Scientist: What is the target, and where does the nanobody sit?

Colleague: It is a dinitrogenase iron-molybdenum cofactor biosynthesis domain-containing protein from Bacillota. The site spans a helix and its neighbouring loops. All structures and outcomes here are computed, and none has been checked by experiment.

Scientist: Here is the target: MNIAVAADGQNLNSEVSEQFNSCNYLLIVNMNNSNIIAIKNGDDLSEEKLANEVINYDCEAIITGKLNSTAFEILTAACVTRYFGVGYSVETALNLMEQQLLKYIKNPEGTDKCEGHHHKH

And the starting nanobody: EVQLVESGGGLVQTGGSLRLSCTASGSSFSKMNLGWYRQVPGTQYELVAGIIYDGRTQYEDSVKGRFTISRDNAKNTLYLQMNSLKPEDTGMYYCAGALAGASTLSWGQGTQVTVSS

Computed backbone of the complex, before any changes:
Amino acid sequence: MNIAVAADGQNLNSEVSEQFNSCNYLLIVNMNNSNIIAIKNGDDLSEEKLANEVINYDCEAIITGKLNSTAFEILTAACVTRYFGVGYSVETALNLMEQQLLKYIKNPEGTDKCEGHHHKH
Amino acid sequence: EVQLVESGGGLVQTGGSLRLSCTASGSSFSKMNLGWYRQVPGTQYELVAGIIYDGRTQYEDSVKGRFTISRDNAKNTLYLQMNSLKPEDTGMYYCAGALAGASTLSWGQGTQVTVSS
Repeated sequence: MNIAVAADGQNLNSEVSEQFNSCNYLLIVNMNNSNIIAIKNGDDLSEEKLANEVINYDCEAIITGKLNSTAFEILTAACVTRYFGVGYSVETALNLMEQQLLKYIKNPEGTDKCEGHHHKH
Repeated sequence: EVQLVESGGGLVQTGGSLRLSCTASGSSFSKMNLGWYRQVPGTQYELVAGIIYDGRTQYEDSVKGRFTISRDNAKNTLYLQMNSLKPEDTGMYYCAGALAGASTLSWGQGTQVTVSS
């Protein structure tokens, strides 16, 4: 099971990034074996390309900060659960997600309407 | 084995306040990550507020600035202060908790909050 984390560094004690599109790294964490793939966010990466990496690695969820509407729509369409993890290290945010004590990102811009569908995760 | 018991729910008018309490059995409370969930009628369960063992907090956007989560480790008690209540806050409120690093979440039985217009 792969979980993506938008982070300011490459390892588990790094902080979750305040914004998805400006993270320093996208971490792909395998929860079964604790393997971490660190994808550096270059200056020319689009929010779309970064969101597509989450999908390319078959992530079930992402932990991040602010998620703009473009990435939100891409990830939602791919059934990737979105968690808000600002204020925590990568490791702490992953533990809170497993404990069901990490809040969801429900709306990219506050008041967007949902069509009434929820994903079980 | 942790048991969680909520109290403090009730009927209150719009703009009013309530304080929910959750008392935990056992000696592990100070090492727990804790939260308040609610189920508003016709919706799924949502995490309203969380507090981890070191005191850091998080809040659902719709309650931020109105609700305050806190813990008293000496009393094994978790609190939710709810101010400026709205009818959409009506629902069943649950205390939930897990030892930091564990995967199993324990739940209370819930306490009803009803906000009248």

Numbering runs sequentially along each chain, with no antibody scheme, and every change is in the binder. Against the start, what does Ile52 to Leu, Gly101 to Ser and Leu105 to Ile do to binding?

Colleague: Predicted binding is greatly reduced, with no reliable pose. In the start, Ile52 in CDR2 rests against target Tyr88 and Leu96. In CDR3, Gly101's backbone hydrogen-bonds to target Asn95, and Leu105 lies against target Gln100 and Leu101. Any of the three changes could be responsible.

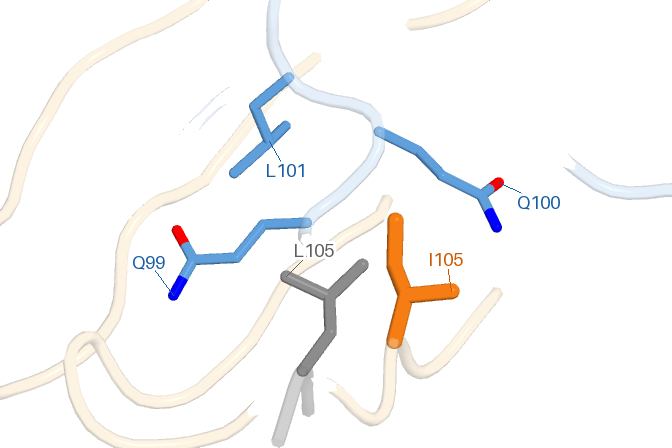
Leu105 to Ile near target Gln99, Gln100 and Leu101, with the old side chain gray, the new orange and the target blue. Each close-up shows one of several predicted models, with close polar atoms joined by dashes; the text follows the consensus of the predictions, so the two can differ.

Scientist: Before I order Asn33 to Ser, does it hurt binding?

Colleague: Yes, predicted binding suffers badly. Asn33 in CDR1 touches target Leu96 and hydrogen-bonds to target Gln99. The shorter serine may fail to reach them, though no dependable pose confirms that.

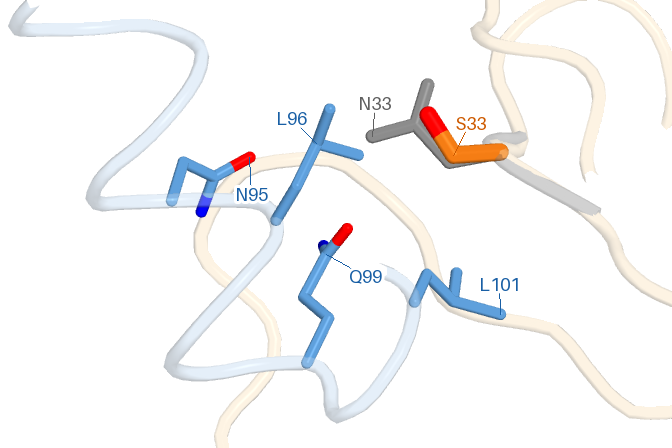
Asn33 to Ser, overlaid on the earlier pose near target Leu96 and Gln99.

Scientist: Is Gly35 to Val with Ile52 to Tyr an improvement?

Colleague: No, a large predicted regression, with placement uncertain. Gly35 in CDR1 only grazes target Leu101. Both changes add bulk, which may crowd this hydrophobic patch.

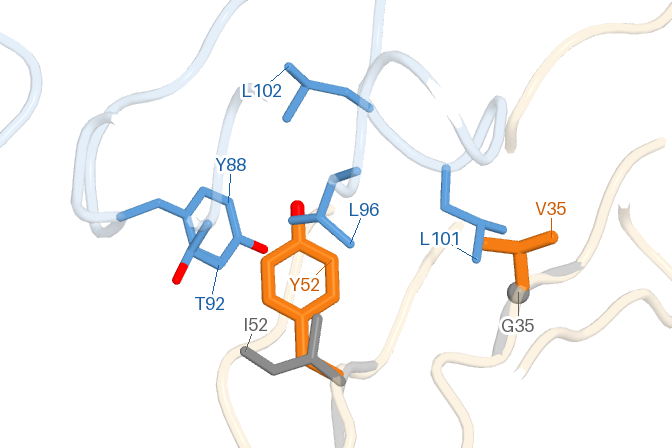
Ile52 to Tyr and Gly35 to Val, overlaid near target Tyr88, Leu96 and Leu101.

Scientist: Compared with the running best, do Asn33 to Phe, Arg56 to Phe and Leu99 to Val improve binding?

Colleague: No, predicted binding declines steeply, leaving no trustworthy pose. Phenylalanine side chains cannot replace the hydrogen bonds from Asn33 to target Gln99, or from CDR2's Arg56 to the target Gly87 backbone. Leu99 in CDR3 bonds to target Gln99 through its backbone, so valine's part is unclear.

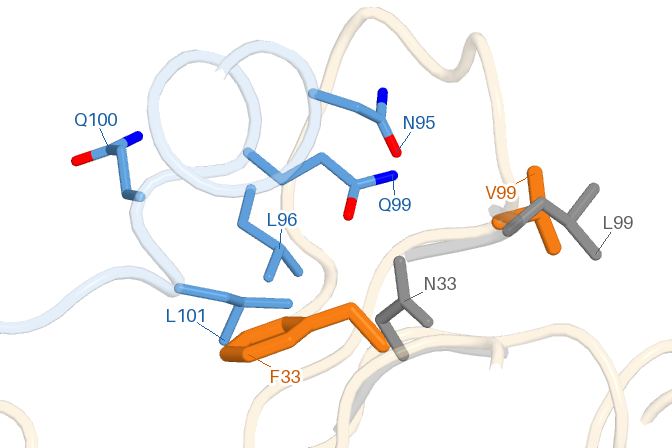
Asn33 to Phe and Leu99 to Val, overlaid near target Leu96 and Gln99.

Scientist: Summarise the effect of Ala102 to Ser.

Colleague: Enhanced binding is predicted, making this the running best. This CDR3 position keeps its backbone hydrogen bond to target Gln99, while binder Gln58 loses one to the target Leu101 backbone. The contacts don't explain the gain.

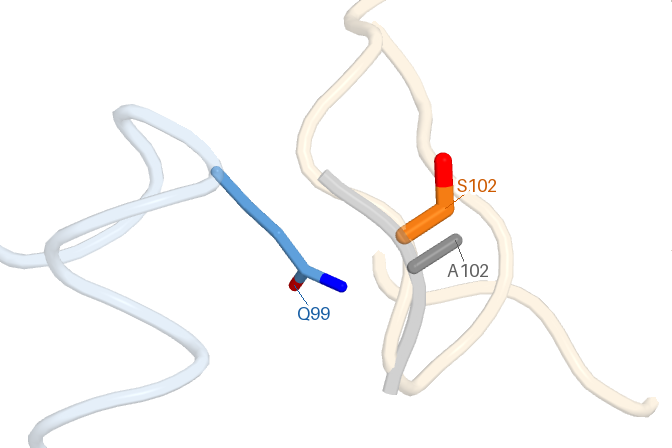
Ala102 to Ser beside target Gln99.

Scientist: Would Ile52 to Glu hurt binding?

Colleague: Yes, severely in the prediction, which finds no convincing pose. Isoleucine covers target Tyr88 and Leu96, and burying a charge against those nonpolar surfaces is probably costly.

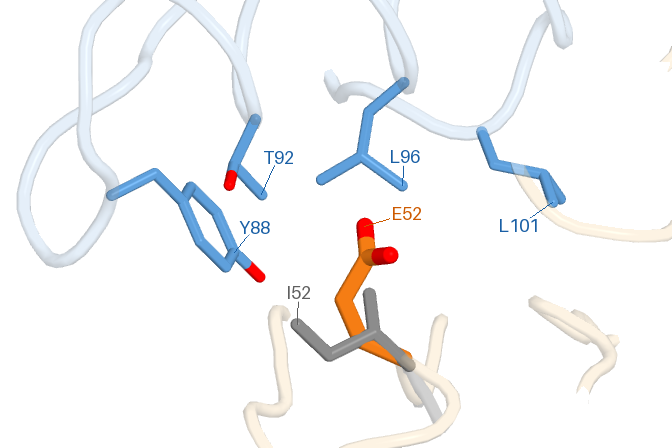
Ile52 to Glu, overlaid near target Tyr88 and Leu96.

Scientist: Does Gln58 to Ile with Gly101 to Leu represent an improvement?

Colleague: Yes, a large predicted improvement, and both are carried forward. Gln58 in CDR2 hydrogen-bonded to the target Lys103 backbone, whereas isoleucine nestles against target Leu101, Leu102 and Lys103, plausibly suiting the leucines better. Gly101 skimmed target Gln99, and leucine there brushes target Thr92 and Asn95.

The pose also shifts. Binder Asn33 gives up its bond to target Gln99 and packs against target Leu101. In the framework, Tyr37 switches its bond from the target Gln100 backbone to that of Gln99, Tyr45 gains one to target Gln100, and Glu46 loses its salt bridge with target Lys106. Neither change can take sole credit.

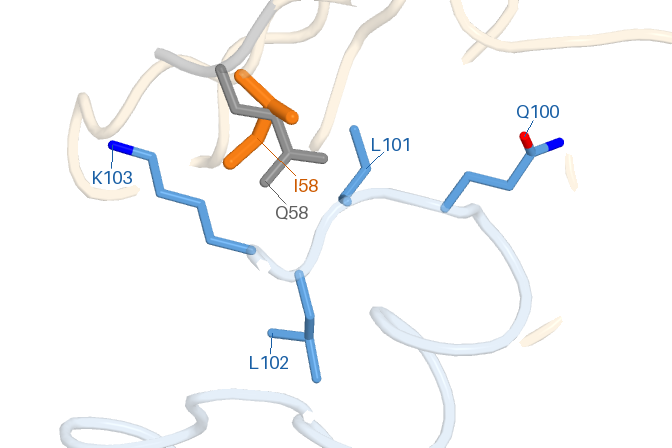
Gln58 to Ile near target Leu101, Leu102 and Lys103, with the old binder laid onto the new pose.

Scientist: Against the running best, how do Asn33 to Ser, Leu34 to Phe and Ala100 to Pro fare?

Colleague: Predicted binding improves, and all three stay. Ala100 in CDR3 hardly met target Thr92 and Asn95, but proline makes backbone hydrogen bonds to both, perhaps by stiffening the loop. Binder Tyr53 gains packing with target Thr92, and binder Leu101 with target Glu91. Position 34 in CDR1 still just grazes target Leu101, and Ser33 only skims the target leucines that asparagine packed against. Serine may be tolerable now because the bond to target Gln99 was already gone.

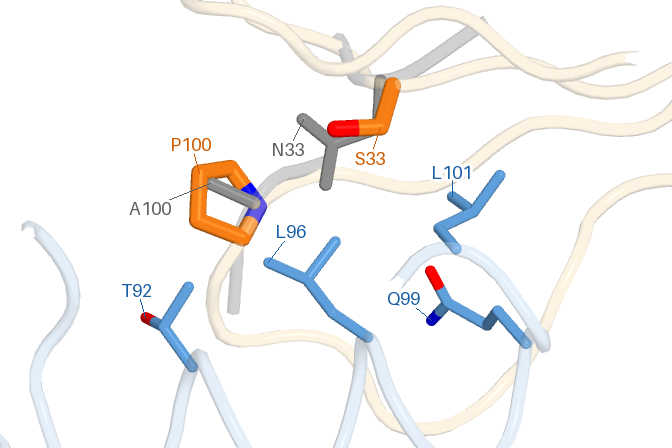
Asn33 to Ser and Ala100 to Pro near target Thr92, Leu96, Gln99 and Leu101.

Scientist: What is the consequence of Arg56 to Asp, Tyr59 to Trp and Ser103 to Asn?

Colleague: Sharply reduced predicted binding, without a settled pose. Arg56 now hydrogen-bonds to the target Val86 backbone and to target Tyr88, also lying against that ring. Aspartate lacks its reach and donor groups. Tyr59 in CDR2 has no lasting contact and Ser103 in CDR3 merely brushes target Asn95, so the arginine's loss is the likeliest cause.

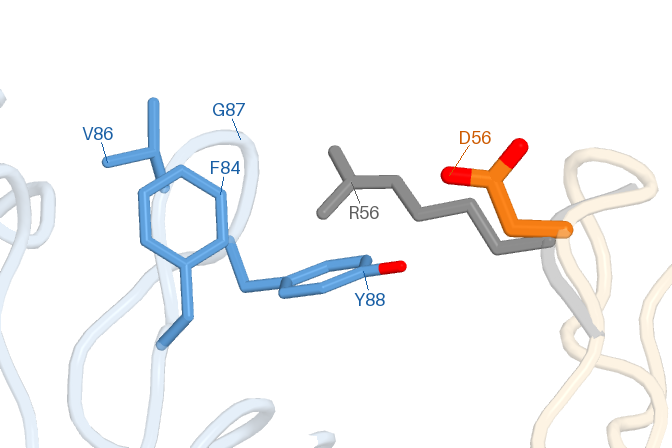
Arg56 to Asp, overlaid near target Val86, Gly87 and Tyr88.

Scientist: Before I list Phe34 to Leu with Ile58 to Gln, does it hurt?

Colleague: Yes, predicted binding suffers heavily, and the pose becomes uncertain. Both restore starting residues. Ile58 covers target Leu101, Leu102 and Lys103, so a polar replacement is suspect, but Phe34, despite scant contact, might support CDR1's shape.

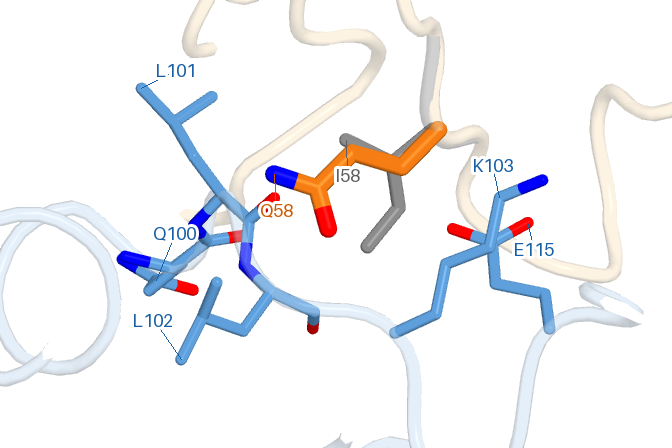
Ile58 to Gln, overlaid near target Leu101, Leu102 and Lys103.

Scientist: Is Leu101 to Gly an improvement?

Colleague: No, a major predicted regression, with no reliable placement. As a lone change, it shows that this design depends on the binder's Leu101. Glycine would remove the packing against target Glu91 and may also loosen CDR3.

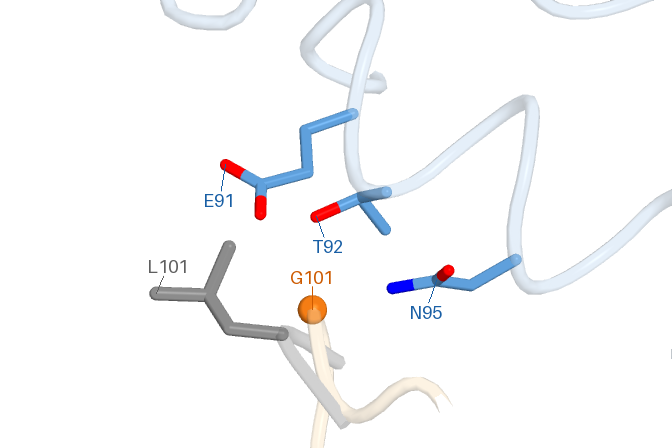
Leu101 to Gly, overlaid near target Glu91, Thr92 and Asn95.

Scientist: Do Ile52 to Val, Tyr59 to Leu and Leu101 to Tyr beat the running best?

Colleague: No, computed binding falls far below it, and no clear pose emerges. Valine may underfill the space among target Tyr88, Leu96 and Leu101, or tyrosine may fit poorly beside target Glu91. Tyr59 had no steady contact to lose.

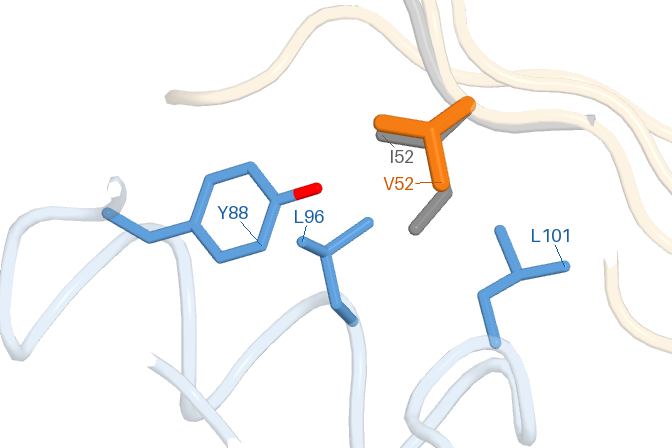
Ile52 to Val, overlaid near target Tyr88, Leu96 and Leu101.

Scientist: Summarise Arg56 to Leu, Ser102 to Tyr and Leu105 to Asn.

Colleague: Much weaker binding is predicted, with the pose unresolved. Leucine cannot make Arg56's hydrogen bonds, tyrosine could disturb Ser102's backbone bonds to target Asn95 and Gln99, and asparagine might weaken Leu105's packing against target Gln99.

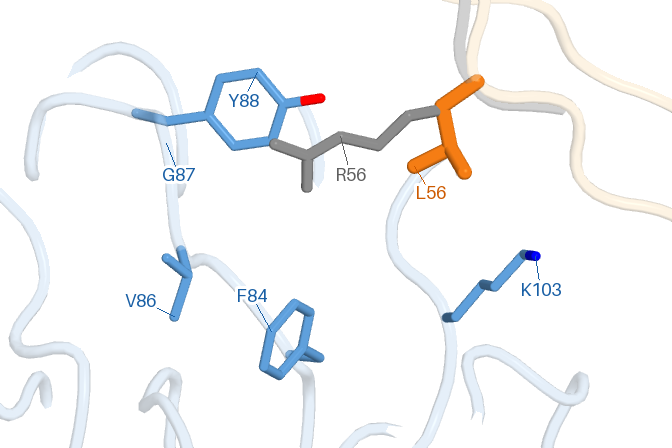
Arg56 to Leu, overlaid near target Val86 and Tyr88.

Scientist: Would ordering Ser33 to Ile, Ala98 to Thr and Pro100 to Trp cost binding?

Colleague: Yes, a great deal is the prediction, with no credible pose. Ser33 sits lightly by target Leu96 and Leu101, and CDR3's Ala98 by target Gln99, so larger residues may not fit. Tryptophan could also upset Pro100's backbone bonds to target Thr92 and Asn95.

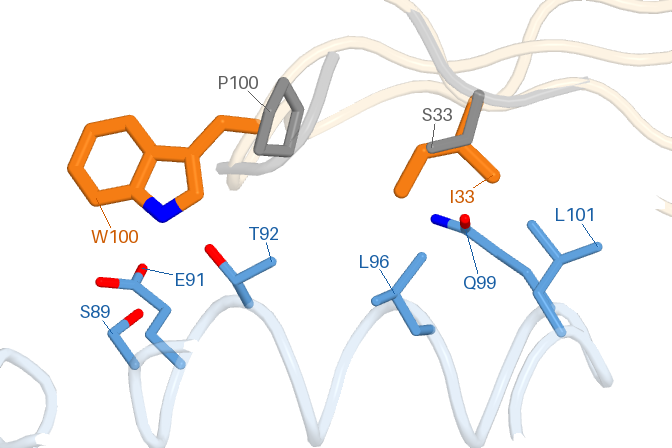
Pro100 to Trp and Ser33 to Ile, overlaid near target Thr92, Leu96 and Leu101.

Scientist: Does Ile52 to Ser with Tyr59 to Phe improve things?

Colleague: No, it is a large modelled regression, lacking a firm pose. Tyr59 loses only a hydroxyl, so I suspect the small, polar serine, which would leave target Tyr88, Leu96 and Leu101 poorly covered.

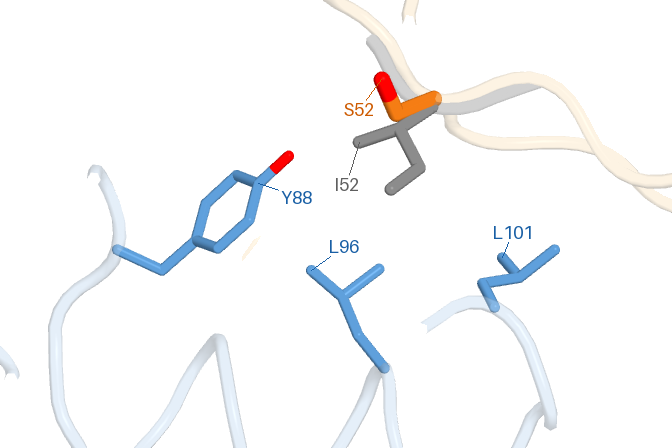
Ile52 to Ser, overlaid near target Tyr88, Leu96 and Leu101.

Scientist: Compared with the running best, does Arg56 to Asp with Tyr59 to Lys bind better?

Colleague: No, predicted binding declines greatly. Asp56 forms a salt bridge with target Lys103, but arginine's contacts with target Val86 and Tyr88 disappear, as does binder Ser102's bond to target Gln99. Lys59, like tyrosine, makes no steady contact. The new charge pair apparently cannot repay the losses.

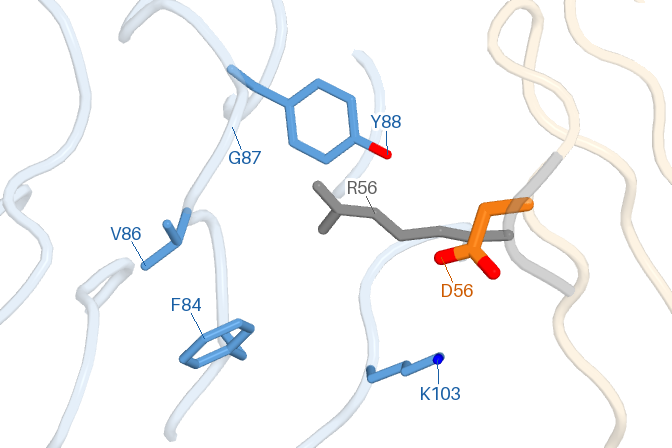
Arg56 to Asp near target Val86, Tyr88 and Lys103.

Scientist: What do Ser33 to Leu and Ser103 to Tyr do?

Colleague: They strongly reduce predicted binding and leave the placement in doubt. Both serines make only glancing contact, Ser33 with target Leu96 and Leu101, and Ser103 with target Asn95. Light contact need not mean spare room.

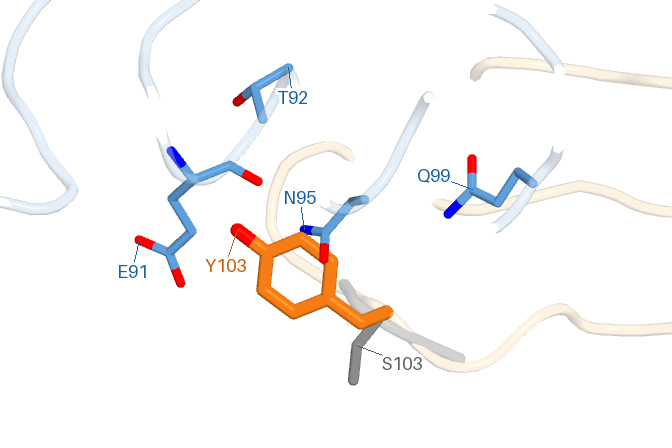
Ser103 to Tyr, overlaid near target Asn95 and Gln99.

Scientist: Before I order Tyr53 to Ala with Ser102 to Gln, does it hurt?

Colleague: Yes, predicted binding suffers greatly, with no dependable pose. Alanine removes the CDR2 ring lying against target Tyr88 and Thr92, while glutamine may displace the backbone that bonds to target Asn95 and Gln99. Their effects can't be separated.

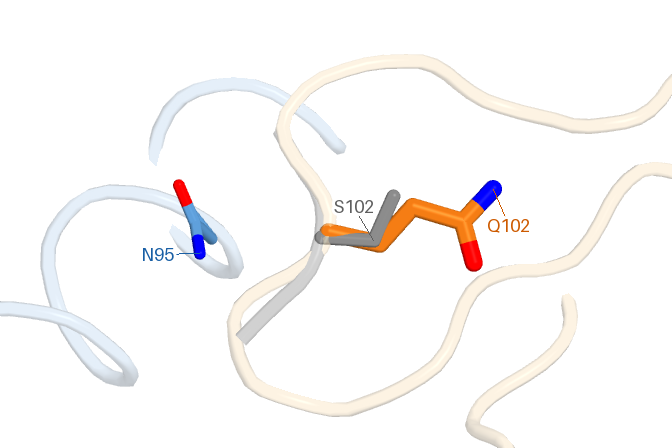
Ser102 to Gln, overlaid near target Asn95.

Scientist: Which design is best overall?

Colleague: The one carrying Ser33, Phe34, Ile58, Pro100, Leu101 and Ser102. It is predicted to bind far better than the start, with a confidently modelled interface: EVQLVESGGGLVQTGGSLRLSCTASGSSFSKMSFGWYRQVPGTQYELVAGIIYDGRTIYEDSVKGRFTISRDNAKNTLYLQMNSLKPEDTGMYYCAGALPLSSTLSWGQGTQVTVSS

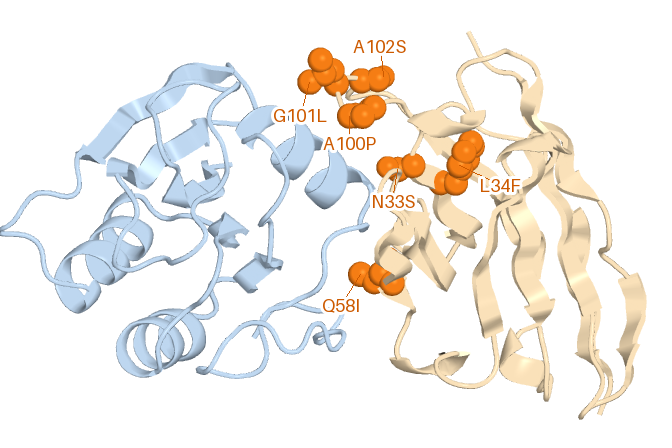
The final complex, target pale blue and binder pale orange, with side chains that differ from the start as orange spheres.

Scientist: So what does this target want from a binder?

Colleague: The predictions favor hydrophobic cover from CDR2: Ile52 against target Tyr88, Leu96 and Leu101, and Ile58 along target Leu101 to Lys103. Around target Tyr88, they favor Tyr53's ring and the long, hydrogen-bonding Arg56, joined by Asp54. Along the target helix, they favor a CDR3 with Leu101 against Glu91, and Pro100 and a small Ser102 offering backbone bonds to Thr92, Asn95 and Gln99. Framework Tyr37, Tyr45 and Leu47 hold target Gln99 to Leu101.

They argue against a charge at binder position 52 or glycine at 101 in this design. Less certainly, since those changes came in groups, they discourage other replacements for Ile52, giving up Arg56, and adding bulk at 33, 102 or 103.